The target was a galectin from the carp family, Cyprinidae, one of a group of proteins known for recognizing β-galactoside sugars. The site was a stretch of β-sheet and its bordering loops, where small and polar side chains mixed with several acidic ones and a tryptophan.

Target sequence: MAELSAVRHELVSIFIMKSAAETSLSAVPFCGGIRGAMRPGKKITIMGVVNADPDSFDISLTCGCGDVALDMCVRFEDREILRNACVSDSWGEEERSIPYFPFIAEQPFRLEIHCDHPRFRVLVDGHQLFDFYHRVTPLTAIDSIQISGSLTITKLN

Starting minibinder, 72 residues long: NLPPLQFASEEDRFEFFQFIINNKKDPKERRGFSPETKRELRSYLRSLLREGLSVSEAKKKYKAYVEEKANQ

Backbone model:
Amino acid sequence: MAELSAVRHELVSIFIMKSAAETSLSAVPFCGGIRGAMRPGKKITIMGVVNADPDSFDISLTCGCGDVALDMCVRFEDREILRNACVSDSWGEEERSIPYFPFIAEQPFRLEIHCDHPRFRVLVDGHQLFDFYHRVTPLTAIDSIQISGSLTITKLN
Amino acid sequence: NLPPLQFASEEDRFEFFQFIINNKKDPKERRGFSPETKRELRSYLRSLLREGLSVSEAKKKYKAYVEEKANQ
């Protein structure tokens, strides 16, 4: 019998909705639509390069209803990663615990958002950085990703 | 189970999310307002959009409303 829990996460399909540069995926601010459902067993992979002299950047999963399922805000001055959600017009409790700050000016990174049943798991360069328990239900409400701030995108899928 | 917001364009939708994500970082949102006033301010923006204003128009009215509340 196949072991379903051992299956690695499958990439979502992302299409461009809005980009600052007319011809490039790499330009922020960026908005991509998510085809299909953001559901357990799916992941998003973001490869990018941190800008020189960075101040902050955001990666956000957003819903057509106006909710934000996850906003992760990377702040370089204090080396924090702030996570929250906006549900029914209200931002909730901010979460910030991380084992280390993995982003370095002018360096590439690979960030993965894995969707599991109870939570997102976010990994940077293969190492788990944080969990974020779902506050938005159903997960199918999540239909877009926005990326802005002190980075460029080199791959998104 | 609120209905999805209706945006006039993808540009409006993008501008809306950028505004609310960045606005949560505004010191006025974190200081000087009661929790009740913060809830009113957040719902005010969405109510303007549901009335049919563009995101640009709604942002202008929202900013004016914030200034009004700040002067109480």
């Amino acid at each position: 019998m196949a072991e379903l829990s051992a299956v690695r996460h499958e990439l979502v399909s992302i299409f461009i909705m809005k980009s600052a540069a007319e011809t490039s995926l790499s330009a922020v601010p960026f908005c991509g639509g998510i085809r299909g459902a953001m559901r357990p067993g799916k992941k998003i992979t973001i490869m990018g390069v941190v800008n020189a002299d960075p101040d902050s950047f955001d990666i956000s999963l957003t819903c057509g209803c106006g909710d934000v399922a996850l906003d992760m805000c990377v702040r370089f001055e204090d080396r924090e990663i702030l996570r929250n959600a906006c549900v029914s017009d209200s931002w909730g409790e901010e979460e910030r615990s991380i084992p280390y700050f993995p982003f370095i000016a002018e360096q590439p990174f690979r960030l993965e958002i894995h969707c599991d049943h109870p939570r997102f798991r976010v990994l940077v360069d293969g190492h788990q950085l944080f969990d974020f328990y779902h506050r938005v239900t159903p997960l199918t409400a999540i239909d877009s990703i926005q990326i802005s701030g002190s980075l460029t995108i080199t791959k998104l899928n | 189970n609120l209905p999805p917001l209706q945006f006039a364009s993808e540009e409006d939708r993008f501008e809306f999310f950028q505004f609310i994500i960045n606005n949560k970082k505004d010191p006025k949102e974190r200081r000087g307002f009661s929790p009740e006033t913060k809830r009113e301010l957040r719902s005010y923006l969405r109510s303007l959009l549901r009335e049919g204003l563009s995101v640009s128009e709604a942002k202008k009215k929202y900013k004016a409303y914030v200034e009004e509340k700040a002067n109480q």

Every structure and outcome described here was computed from a model of the interface, and none was measured.

At the start, the binder's first helix made most of the contacts, laying F14, F17 and I21 against the galectin while R13, K24 and K25 paired with target aspartates. Its N-terminal loop rested near target C65, and its second helix met target D89. Each mutant carried one or more swaps in the binder and was compared with the baseline, the best design up to that point.

P3→Y/E10→D/E11→L/R50→E underperformed badly in silico. Of these positions, only E10 had made a substantial contact, with target M17. The model could not place the mutant reliably, and no single swap could be blamed.

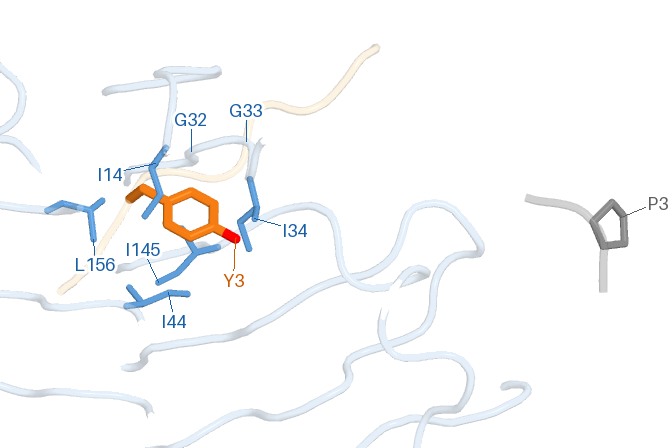
P3→Y, overlaid on the baseline pose with target G32, G33 and I34, shows the old side chain in gray, the new in orange and the target's residues in blue. The close-ups each come from a single predicted structure, whose polar contacts are dashed; some don't hold up in repeat predictions, and the text doesn't count them.

I21→S was far less likely to bind, by the model. Isoleucine had rested against target W91, and with serine no dependable pose emerged. A small hydroxyl side chain probably could not replace the hydrophobic cover on that ring.

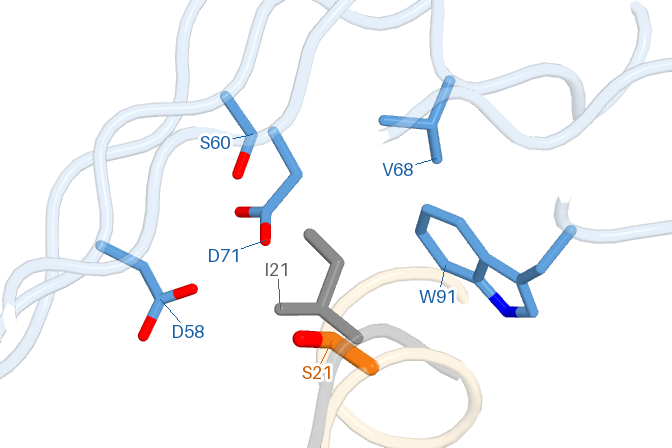
I21→S is overlaid on the baseline pose beside target V68, D71 and W91.

P4→F/Q18→N/I20→N/R30→H was predicted to be severely damaging. P4 had touched target C65, and Q18 had hydrogen-bonded to target Q146 and S148. A bulkier loop or a shorter amide might have disturbed these contacts, but the mutant's placement was too uncertain to tell.

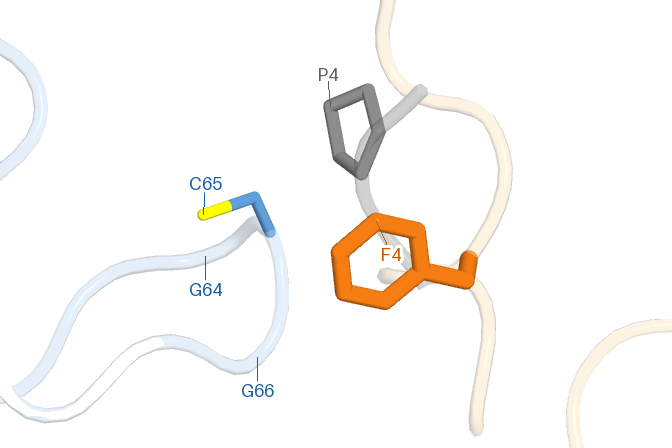
P4→F is superimposed on the baseline pose by target G64, C65 and G66.

F17→Y/I21→Y/R42→K/R50→Y also underperformed by a wide margin in silico, with no trustworthy pose. F17 had nestled among target T62, G66, V68 and Q146, one helical turn from binder I21. Two larger, more polar tyrosines may have crowded this patch.

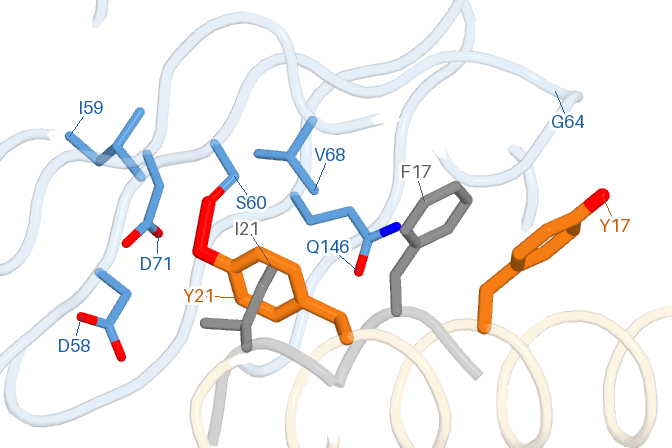
I21→Y and F17→Y appear with target S60, V68, D71 and Q146.

With P3→I/R13→Y/F17→Y/R46→M, the model found binding much less likely and settled on no clear arrangement. R13 and R46 had formed salt bridges to target D143 and D89, respectively. Neutral replacements could not supply those, although the other swaps may also have mattered.

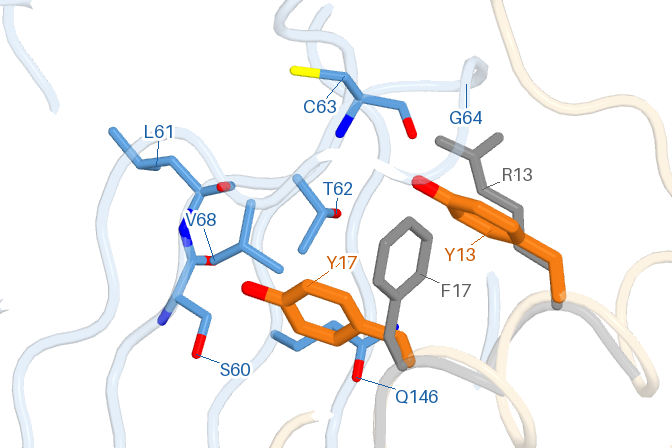
R13→Y and F17→Y are overlaid on the baseline pose near target T62, V68 and Q146.

L5→F was predicted to be highly damaging. Leucine had fitted against target C65 and G66, whereas the mutant had no reliable pose. The binder's loop seemed sensitive to shape, since another hydrophobic residue was not enough.

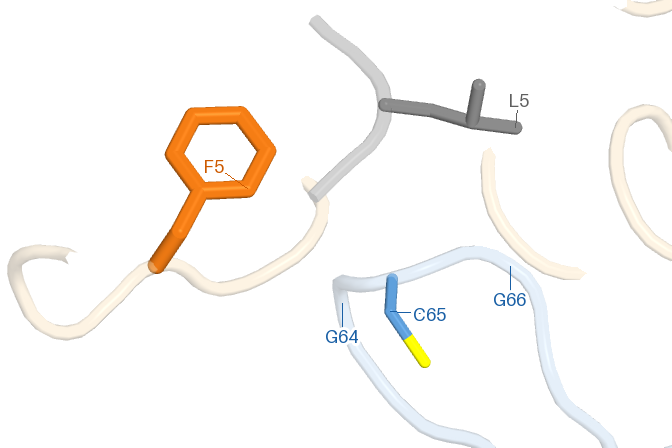
L5→F is set on the baseline pose beside target G64, C65 and G66.

L5→I/F7→Y/E11→K/F17→H greatly underperformed in silico and could not be positioned with confidence. It altered both the loop contact at L5 and the packing of F17, where a smaller, polar histidine would plausibly suit target V68 less well.

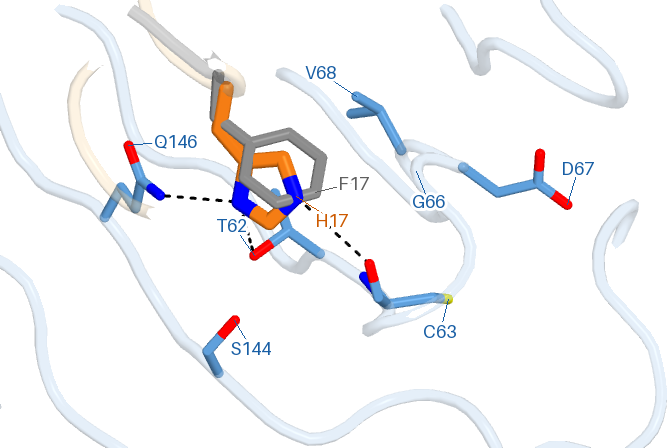
F17→H is shown among target T62, G66, V68 and Q146.

L2→F/L5→F/E10→D/R42→Q was much less likely to bind, by the model, and its pose was unresolved. L2 had made no lasting contact, while E10 and R42 had touched the target. The L5 swap, already damaging alone, could have been sufficient.

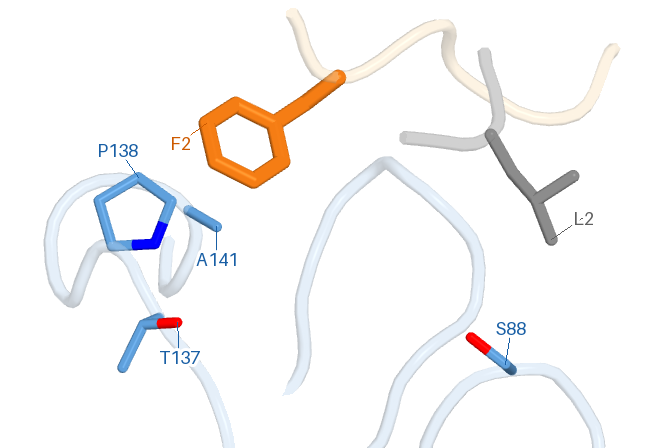
L2→F is overlaid on the baseline pose with target S88, T137 and P138.

For F16→S, the predicted damage was large. This first-helix phenylalanine had lain against target G66, and serine left no convincing complex. Glycine exposes backbone that a broad ring can cover, though the ring might also have supported the binder's own fold.

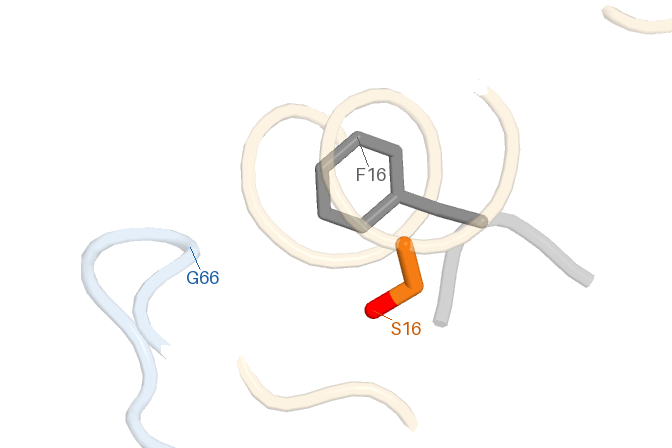
F16→S is superimposed on the baseline pose next to target G66.

P4→Y/E10→I/F17→N/S43→R underperformed heavily in silico, yielding no credible pose. All four original residues had touched the galectin. Losing the well-surrounded F17 ring was a plausible cause, though that swap was not isolated.

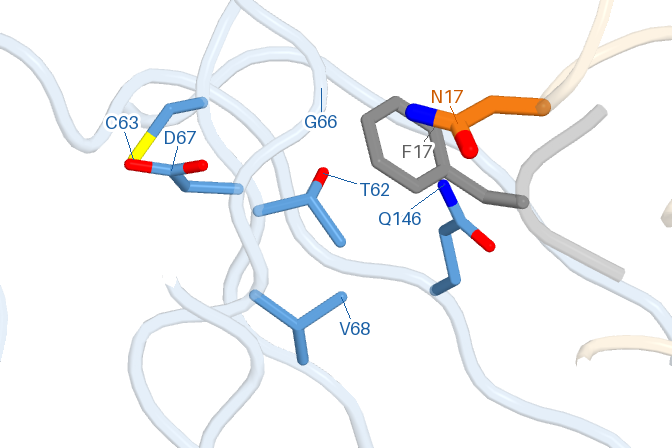
F17→N appears with target T62, G66, V68 and Q146.

R42→G outperformed the baseline in silico. This second-helix arginine had hydrogen-bonded to the backbone of target D89 and leaned on D89 and S90, while glycine only grazed D89. Lost contacts did not explain the gain, though removing a long side chain may have let the helix settle differently. The mutant became the baseline.

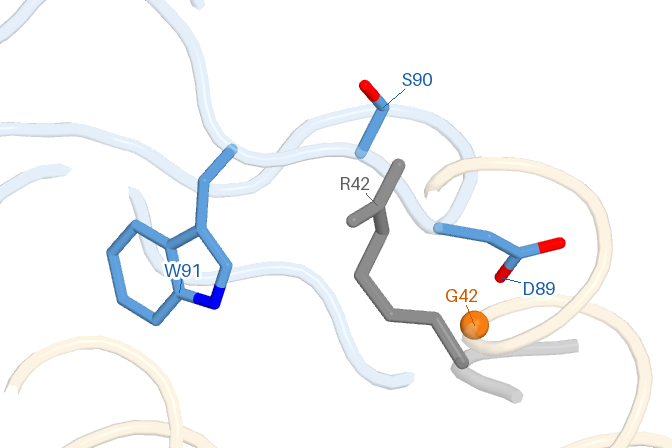
R42→G is shown beside target D89, S90 and W91.

F16→Y/K24→H/K25→R/L49→V was predicted to be advantageous. K25 had paired with target D58 and touched C73. Arginine instead bridged target D71 and E94 and lay against C73 and L82, a role suited to its broad, charged tip. H24 kept the contact with target W91 but gave up the lysine's salt bridge to D71.

Position 16 only brushed target G66 before and after, and position 49 stayed off the interface. Binder R39 gained contact with target D89, while binder R46 lost its packing there and its hydrogen bond to target G66. No swap could take sole credit, and all four joined R42→G in the baseline.

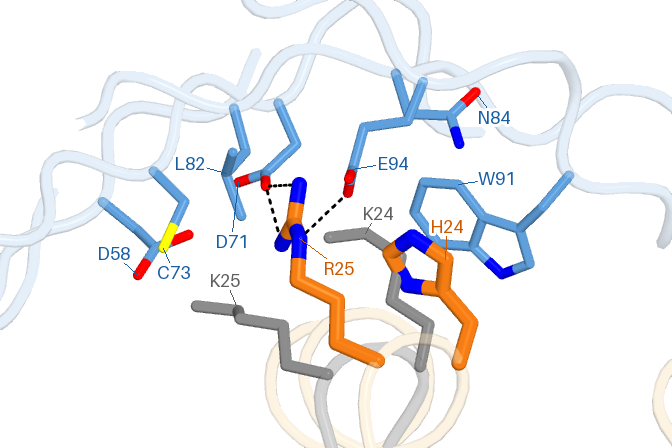
K25→R and K24→H appear with target D58, D71, C73, L82, W91 and E94.

E10→L/R13→M/Q18→N/H24→I made binding far less likely, by the model, and left the pose undetermined. R13 had formed a salt bridge with target D143 and hydrogen bonds with T62 and S144. Methionine could not reproduce that network, a likely cost, although the other three positions had also made contacts.

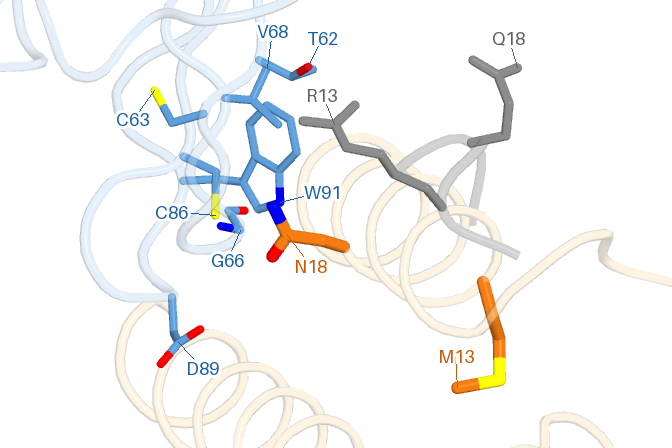
R13→M and Q18→N are overlaid on the baseline pose with target T62, G66, V68 and W91.

R39→K was predicted to be tolerated, leaving the baseline in place. Lysine preserved the positive charge beside target D89 and added a hydrogen bond to the backbone of target S88, while binder S43 gained one to D89. The extra bonds brought no clear benefit.

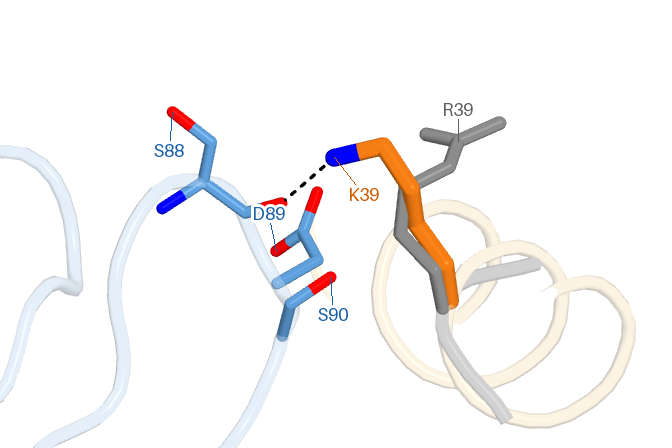
R39→K is shown near target S88, D89 and S90.

Q18→D performed about level with the baseline in silico and was not kept. Glutamine's hydrogen bond to target S148 disappeared, and aspartate scarcely reached target Q146. That bond was apparently dispensable.

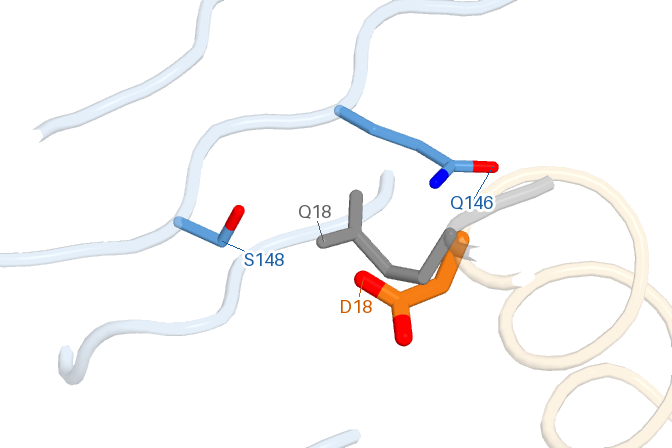
Q18→D appears beside target Q146 and S148.

R46→E was about as likely to bind as the baseline, by the model, and was not adopted. A salt bridge to target D89 became a close approach of like charges, and binder F17 lost contact with target Q146. New contacts from binder L5, E11 and S43 to target G66, F15 and D89, respectively, may have compensated.

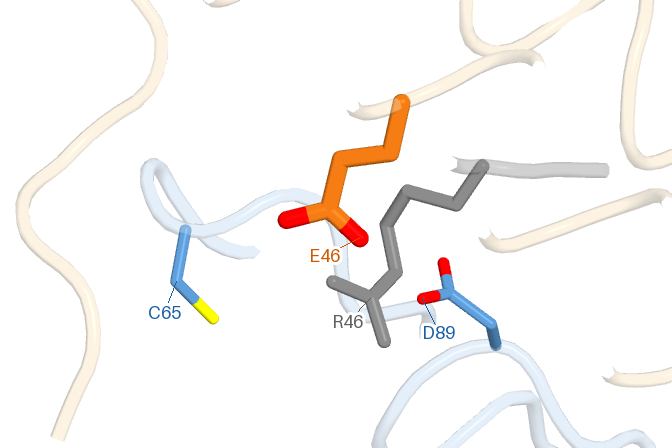
R46→E is shown with target C65 and D89.

L5→P was predicted to be strongly damaging. In the baseline, the L5 backbone had hydrogen-bonded to that of target G64. Proline still touched target C65, along with G66, but the bond vanished, plausibly because proline has no backbone NH. Packing against target D89 also shifted from binder R39 to R46. Together with L5→F, this suggested that both backbone and side-chain shape mattered here.

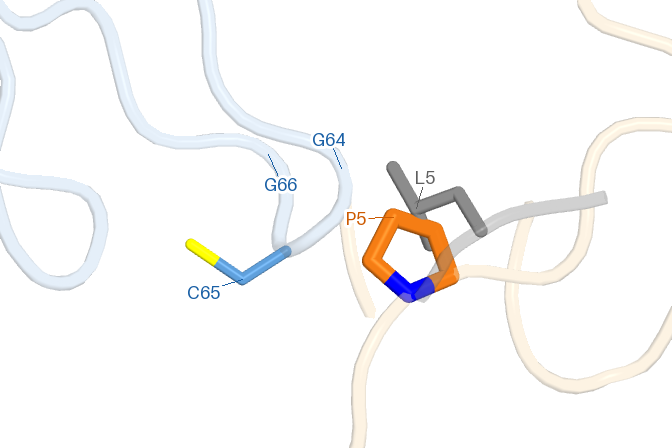
L5→P appears against target G64, C65 and G66.

E11→Q made little difference in silico, so the baseline stood. Glutamate had touched target K18 and glutamine made no persistent contact, suggesting that this interaction contributed little.

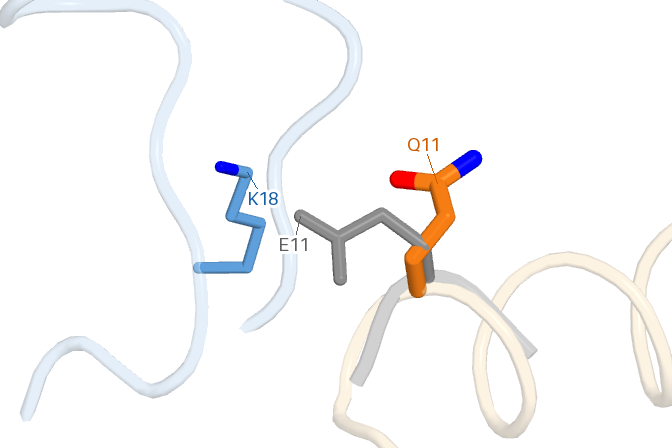
E11→Q is shown with target K18.

R25→K was tolerated in the prediction but not carried forward. Lysine kept target D71 and C73, traded the E94 salt bridge for one with D58, lost L82 and approached the like-charged target R75. Either positive residue seemed to serve, so arginine alone probably did not explain the earlier gain from four swaps.

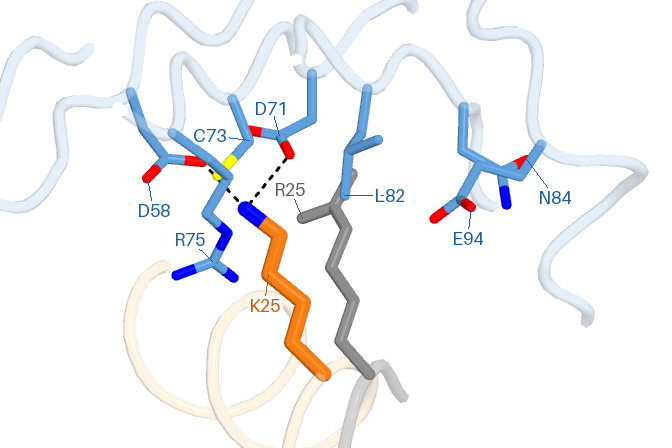
R25→K appears among target D58, D71, C73, R75, L82 and E94.

The best design overall carried F16→Y/K24→H/K25→R/R42→G/L49→V. It far outperformed the starting design in silico, and its interface was predicted with confidence.

Final sequence: NLPPLQFASEEDRFEYFQFIINNHRDPKERRGFSPETKRELGSYLRSLVREGLSVSEAKKKYKAYVEEKANQ

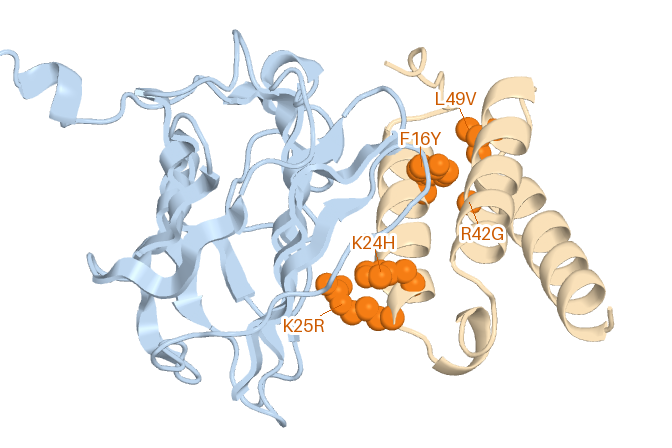
The whole final complex shows the target in pale blue and the binder in pale orange, with side chains that differ from the start as orange spheres.

Against this galectin, the predictions favored a helix with a hydrophobic center and positive charges on either side. At the center were isoleucine at 21 against target W91, an aromatic ring at 16, and phenylalanines at 14 and 17. The case for those phenylalanines was less direct, since F14 was never swapped and F17 never alone. On the flanks, R13 met target D143, and arginine or lysine at 25 met the acidic patch around target D71. In the binder's loop, the model preferred leucine at 5, with its backbone free to bond to target G64.

Binder positions 11, 18, 39 and 46 each accepted a substitute, and glycine was favored over arginine at 42. The clearest things to avoid, by the predictions, were shrinking 16 or 21 to serine and putting phenylalanine or proline at 5.